# A helical minibinder against a HIT family hydrolase

The starting design is a helical minibinder of 94 residues, set against a loop-rich surface of diadenosine tetraphosphate hydrolase, a HIT family hydrolase from Actinomycetes.

Target sequence: MSESETGRDTEGPGGTNGTESASETLFERIIAREIPADIVYETDTTLAFRDISPQASTHVLVVPKARHRTVADLAAADPGLLAEVVATAAKVAELEGLHDGYRIVFNTGPDAGQTVFHVHAHVLGGEQLGHFGRSSQ

Starting design: SLRRILEKIRETGELIKKIEDPEIRRNAALKFIKSVEKYRDEINGNYIIMLALAMIALYLSKEELRKIIKKNYKNLSDEDADRKIDVLRRFARQ

In silico complex, binder last:
């Protein structure tokens, strides 16, 4: 009955073994330039790149280079860096010509569609967007 | 695991890069991409295929790349597909 516990995949206590490599997400690899991405804008602390499967005419992801799992975690740990992420999102909207409006979205957790646990802001625009939580294919 | 898959893709791409005969290298690149398309429907499949395409982007024509991109990434305009080709080739030249 000990097999009912799910601790089997958490063999590394306290991050002293493969935790750093096991915690790397696609976004760490994009930041490191190990995976190709269409980079739109970059600062010392943030990176903006086009979503590989866009859901609007403009769909850009803005990430802090330092990893935080969710926007709530980032806000608690480093509110200044969160402000930089939002500032980069606004700069992206300017560079993309989104003069008639855009949406900045942070998805948190699986019910909101978060599948990469490195916080990212979606910048959506370039067309009439629908109501909240709706996206076109 | 994703790390293991990405490492294998990079290793295979480096082997293809070492092929000196351009026609043999092109054929190897086409076979490689076809084998990687099995990941298409996996959670990270889009990025797996994108890395594989980047590893061999200099060995295929723009038309060949466009066909592969449109097969694997739905609802792309020709402009979007051409942007992806430019990104892939820039990555490959690094």

Binder helix 1 lies along target L26 and R29, with its R10 hydrogen bonding to the backbone of target E34. Helix 3 sets Y47 against target L26, I30 and I52, and brings L51 and A54 up to target P36. From helix 5, F91 covers target E34, I35 and P36, while R83 forms a salt bridge with target D38. However plausible they look, all structures and binding effects here are computed, not measured.

## Helices 1, 3 and 5 around target L26 and P36

The first mutant combines L2A, N46V and L51R, replacing binder side chains that rest on target L26, I52 and P36, respectively. It underperforms badly in silico, and the starting design remains the running best. The model cannot place this binder with confidence. A charged arginine against the nonpolar proline ring is a plausible cause, though any of the three substitutions could contribute.

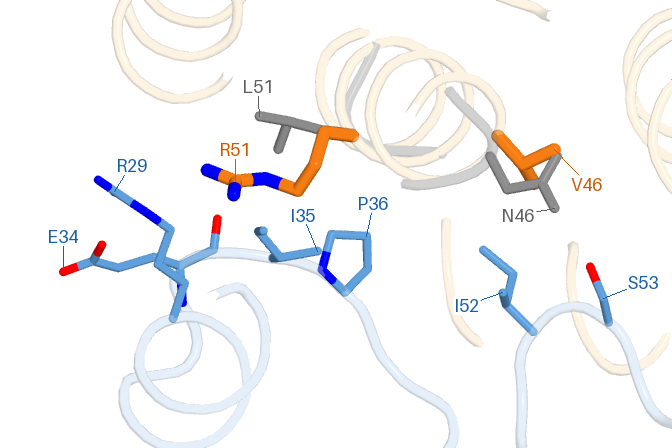
L51R and N46V laid onto the earlier pose near target P36 and I52, with old side chains gray, new ones orange and target residues blue. Throughout, dashed lines are the polar contacts of just the one model drawn; the description keeps to bonds found in a majority of the models.

L88F enlarges a helix 5 leucine that only grazes target P36. Predicted binding is essentially unchanged, so the leucine stays. The phenylalanine does settle against the proline, but that added contact apparently brings little net benefit.

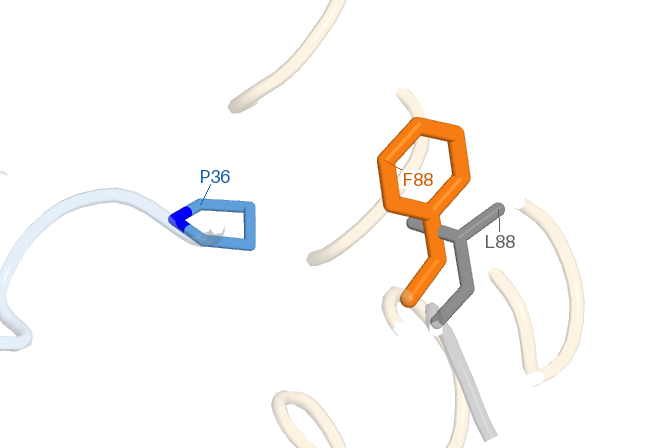
L88F beside target P36.

Next come R3Y, R83D and L88H together. Binder R3 forms a salt bridge with target E24 and binder R83 with target D38, each also near a target arginine, while binder L88 brushes target P36. The predicted effect is strongly negative. The pose shifts: binder Y3 lies on target E24, T25 and L26 and hydrogen bonds to the L26 backbone, but binder D83 and H88 find no steady partner. Binder N44 gains a hydrogen bond to target T115, while binder L6, R10 and V87 lose contacts. An aspartate facing target D38 may be repelled, though that substitution is not tested alone.

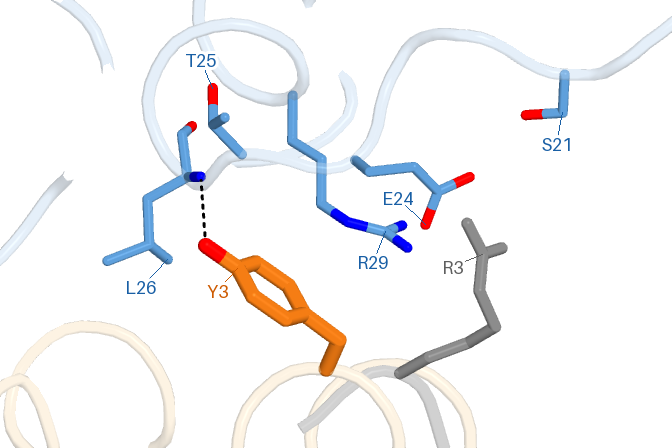
R3Y with target E24, T25, L26 and R29.

A54Y puts a tyrosine on helix 3 where an alanine methyl meets target P36. This mutant is far less likely to bind, by the model, and no reliable pose emerges. The helix probably approaches the target loop too closely to admit a ring.

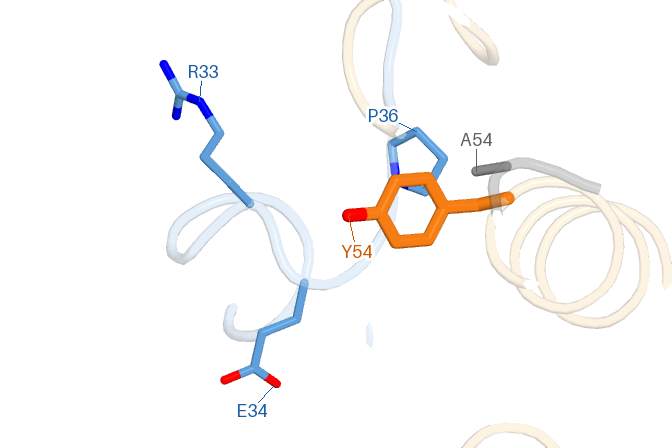
A54Y near target R33, E34 and P36.

On helix 5, F91V exchanges the ring covering target E34, I35 and P36 for a short, branched side chain. The result is a much poorer predicted binder. It adopts a different pose, with the valine against target P36 and A37, which suggests that the broad ring helps hold the binder in register along this loop.

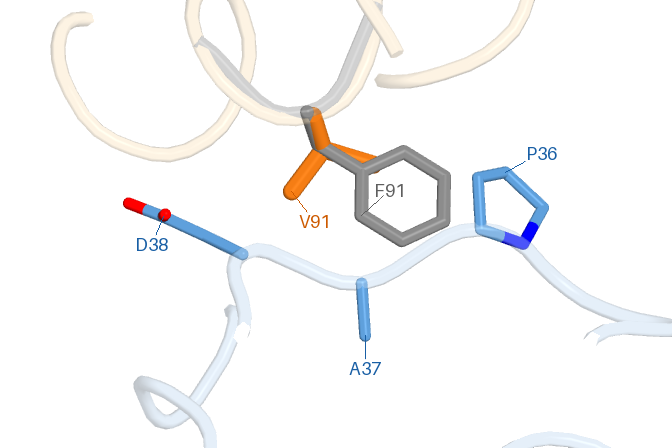
F91V with target P36, A37 and D38, the old binder laid onto the new pose.

## Helices 2 and 3 and the surface at target I52

N46F replaces a helix 3 asparagine that leans on target I52. The mutant is predicted to bind more weakly. The ring reaches both I52 and S53 of the target, and binder V87 picks up target P36, so the contacts do not explain the loss. Perhaps a rigid aromatic group fits awkwardly here.

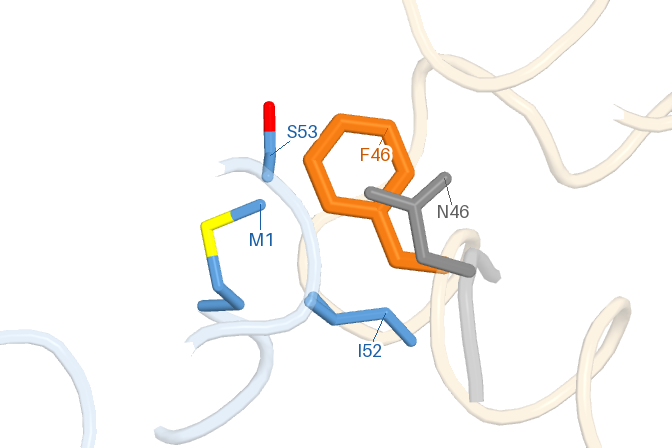
N46F with target M1, I52 and S53.

K34Q removes a charge from binder helix 2, at a position with no lasting target contact. The predicted effect is neutral, and the substitution is not kept. The glutamine does not engage the target either. The salt bridge from binder R83 to target D38 drops out, hinting that this pairing is dispensable.

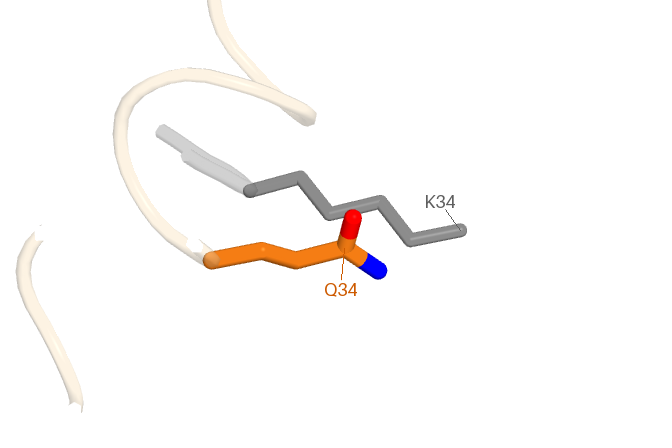
K34Q, with no target residue close enough to be drawn.

With M50Q, a helix 3 methionine lying against target I52 becomes an amide of similar length. This mutant outperforms the starting design in silico and becomes the running best. The glutamine still touches target I52 and adds a hydrogen bond to the backbone of target P36, while binder L2 loses its contact with target L26. Proline has no backbone NH, so the partner should be its carbonyl. The gain probably comes from offering that oxygen a donor, which methionine cannot do, while keeping the packing.

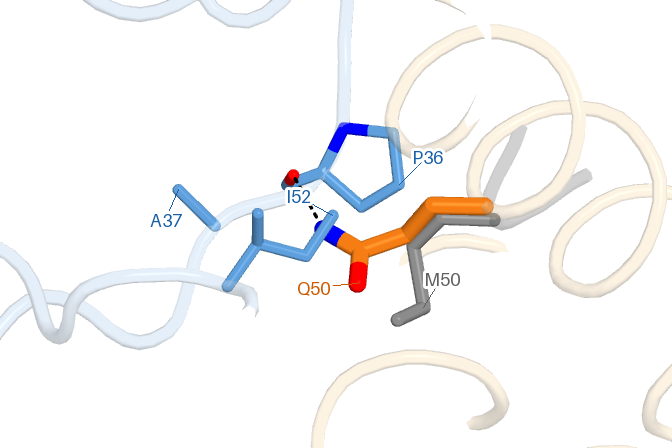
M50Q with target P36, A37 and I52.

## The target loop from E34 to D38

On this background, R3P, L51R and A54R alter a helix 1 arginine that now just skims target R29, along with the helix 3 pair on target P36. Modelled binding is far weaker, and the binder has no dependable placement. Two long cations probably cannot be accommodated around the target proline, and the new proline may disturb binder helix 1, but these effects cannot be separated.

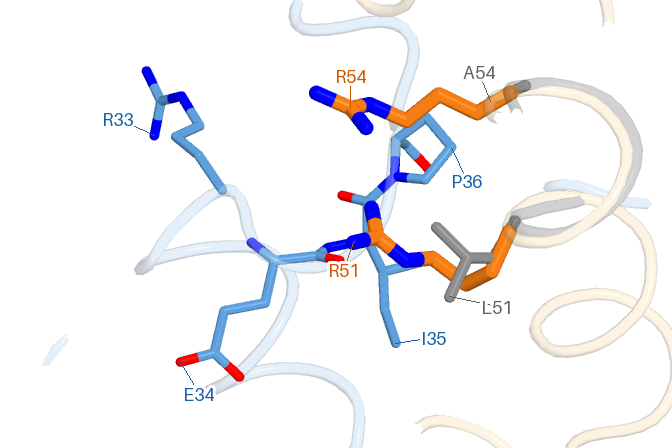
A54R and L51R laid onto the earlier pose, beside target R33, E34, I35 and P36.

F91A trims the binder's ring over target E34, I35 and P36 to a methyl group. It underperforms the running best by a wide margin in silico. The alanine reaches only target P36, and binder L88 slips off that residue. Binder L2 and N44 regain target L26, which apparently cannot make up for the uncovered loop.

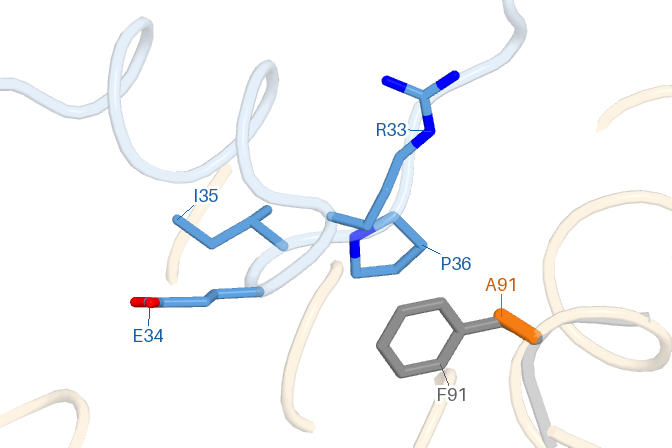
F91A with target R33, E34, I35 and P36.

F91L offers the same three target residues a sizeable aliphatic side chain in place of the ring. The predicted effect is large and negative, with no trustworthy pose. Taken with valine and alanine, this suggests that hydrophobicity alone is insufficient, and that the flat face of phenylalanine suits this stretch of loop.

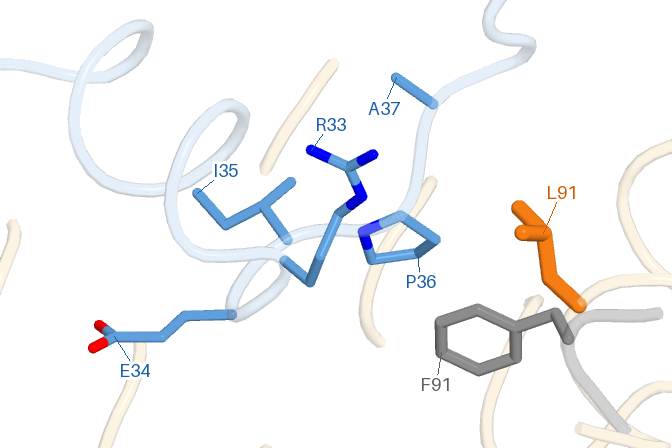
F91L beside target R33 through A37.

L51F, V87K and F91W enlarge three binder residues at once: the leucine on target P36, the valine on target A37 and D38, and the phenylalanine over target E34 to P36. This is a far poorer predicted binder, which the model cannot dock with any certainty. Lysine could in principle pair with target D38, and tryptophan remains aromatic, but the combined bulk may overcrowd the loop.

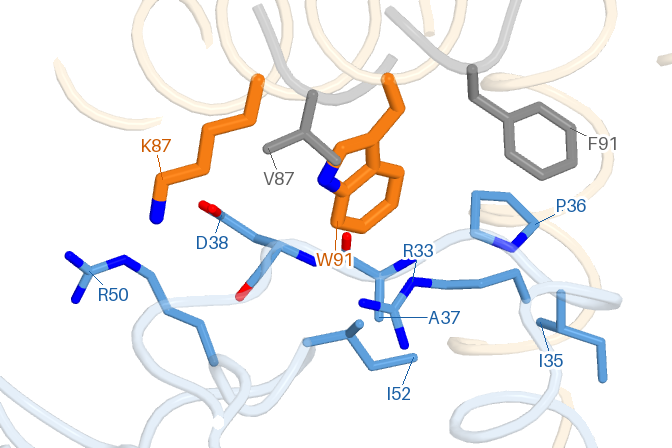
F91W and V87K near target I35, P36, A37 and D38.

Another mutant carries Y47L, L51V and R83I. Binder Y47 spans target L26, I30 and I52, binder L51 meets target P36, and binder R83 lies against target D38, close to the like charge of target R50. By the model, binding becomes much less likely, and the pose is uncertain. Shortening both helix 3 residues could hollow out the nonpolar middle of the interface, although losing the arginine may also matter.

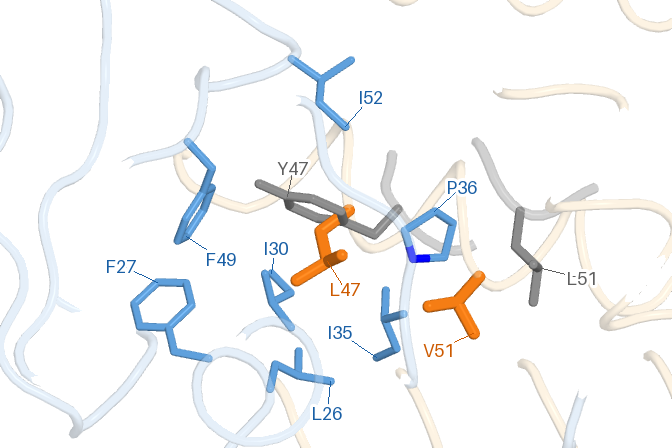
Y47L and L51V with target L26, I30, P36 and I52.

## The binder's loops and helix 1

Y73F removes the hydroxyl from a binder loop tyrosine that rests on target I52. The predicted effect is positive, and F73 joins Q50 in the running best. The ring stays on target I52, and binder N44 returns to target L26. A purely nonpolar ring may be cheaper to bury beside an isoleucine, since it has no hydroxyl to strip of water.

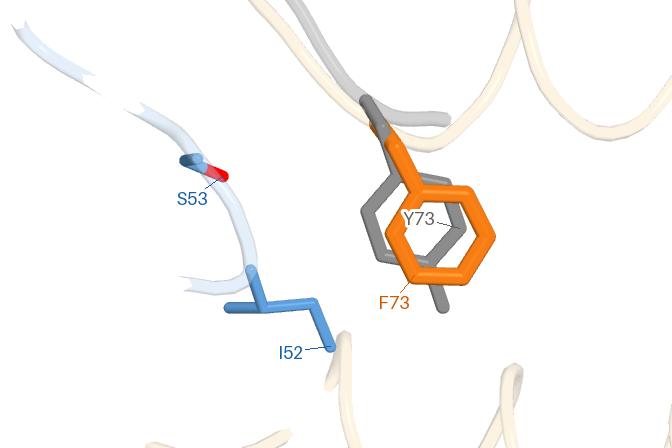
Y73F with target I52 and S53.

L2F, I43E and N46L then arrive together. At this point neither L2 in helix 1 nor I43 in a binder loop touches the target steadily, while binder N46 sits on target I52. The mutant is predicted to bind more tightly, and all three substitutions pass into the running best. Binder F2 lies across target L26 and I35, binder E43 lightly brushes target T115, and binder L46 keeps target I52. Binder Y47 also gains target I35, as binder N44 leaves target L26. Fuller coverage of the nonpolar patch is a reasonable explanation, but no one substitution can take the credit. Leucine may fit position 46 more easily than phenylalanine, or its companions may offset a cost.

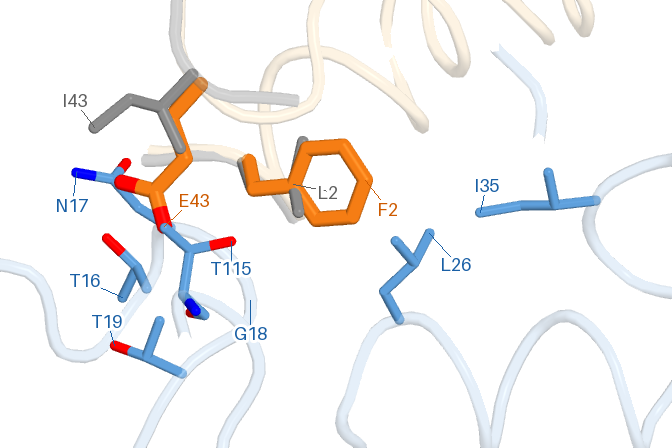
L2F and I43E with target L26, I35 and T115.

T12I makes a helix 1 position more hydrophobic, where the threonine has no stable contact with the target. The mutant performs about as well as the running best in silico and is not carried forward. The isoleucine also stays clear of the target, which probably explains the indifference.

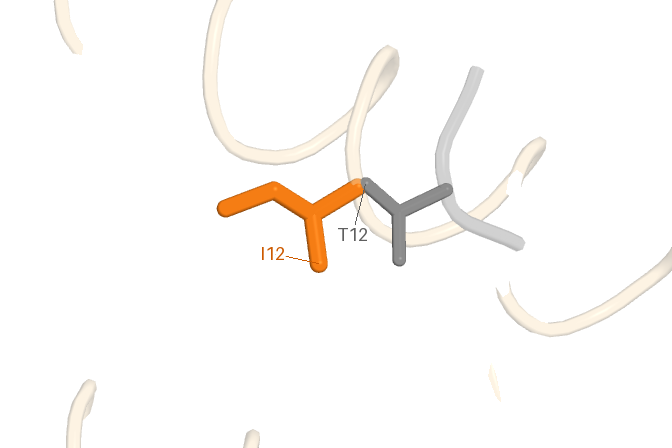
T12I, with no target residue near enough to appear.

## The contacts at target I35, P36 and I52

A54L lengthens the helix 3 alanine facing target P36 while keeping it nonpolar. Predicted binding is much weaker. The leucine still meets the proline, but binder N75 loses its hydrogen bond to the backbone of target P54, and binder R83 loses both its packing and its salt bridge with target D38. The larger side chain may act as a wedge that loosens contacts elsewhere, a reading that also fits the tyrosine and arginine mutants at this position.

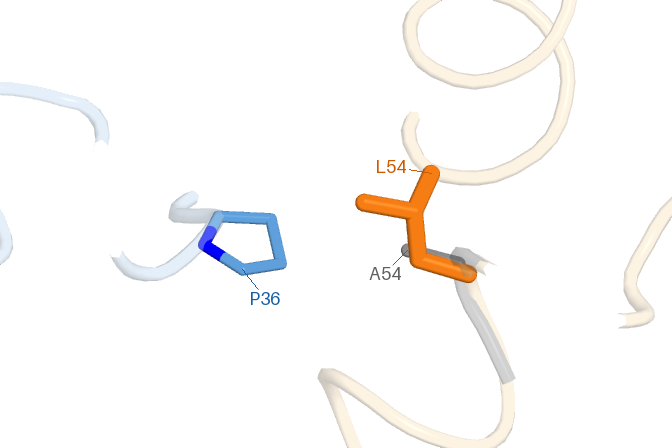
A54L against target P36.

L6Y, F73M and F91K change the helix 1 leucine on target R29 and I35, the loop phenylalanine on target I52, and the helix 5 ring on target E34 to P36. The combination underperforms severely in silico and yields no convincing pose. Losing the ring at binder position 91 could be enough, judging by the single substitutions there, so little can be concluded about the other two.

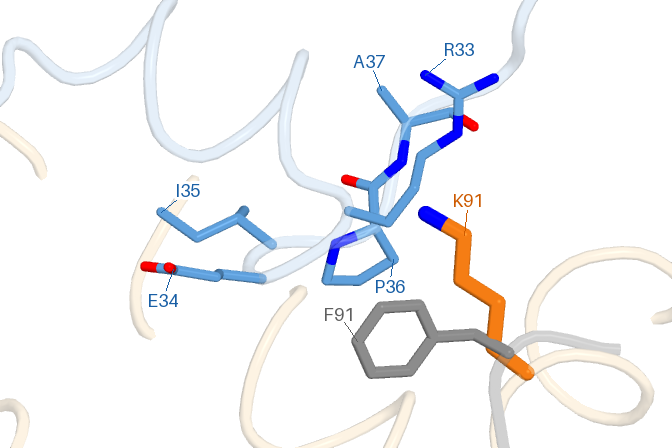
F91K laid onto the earlier pose, beside target R33 through A37.

## The interface as a whole

The best design overall carries L2F, I43E, N46L, M50Q and Y73F. It is a far better predicted binder than the starting design, and its interface is modelled with confidence.

Final design: SFRRILEKIRETGELIKKIEDPEIRRNAALKFIKSVEKYRDEENGLYIIQLALAMIALYLSKEELRKIIKKNFKNLSDEDADRKIDVLRRFARQ

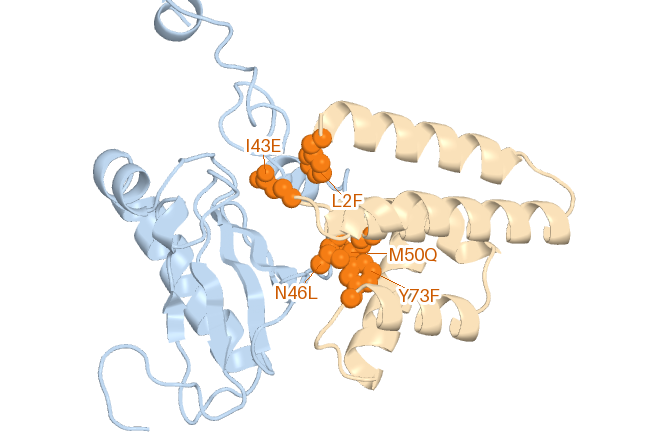
The whole final complex, with the target pale blue, the binder pale orange and side chains that differ from the start as orange spheres.

The predictions favor a close fit around target P36. They want phenylalanine at binder position 91, covering target E34 to P36, and the small alanine at position 54. At binder position 50 they prefer glutamine to methionine, probably because it hydrogen bonds to the loop backbone while still touching target I52. Binder L51 and Y47 are sensible to keep, although they are only ever changed alongside other residues.

On either side, the predictions favor nonpolar cover: binder F73 on target I52 and, as a group with E43, binder F2 on target L26 and I35 and binder L46 on target I52. Polar contacts complete the modelled interface, with binder R10 and N75 bonding to the target backbone at E34 and P54, and binder R83 pairing with target D38, though none is tested alone.

The model disfavors bulk at binder position 54, a smaller aliphatic residue at 91, phenylalanine at 46, and combinations that crowd large or charged side chains around target P36. Extra contact alone does not ensure tighter predicted binding; the side chain appears to need both the size and the chemistry that its patch of target can accommodate.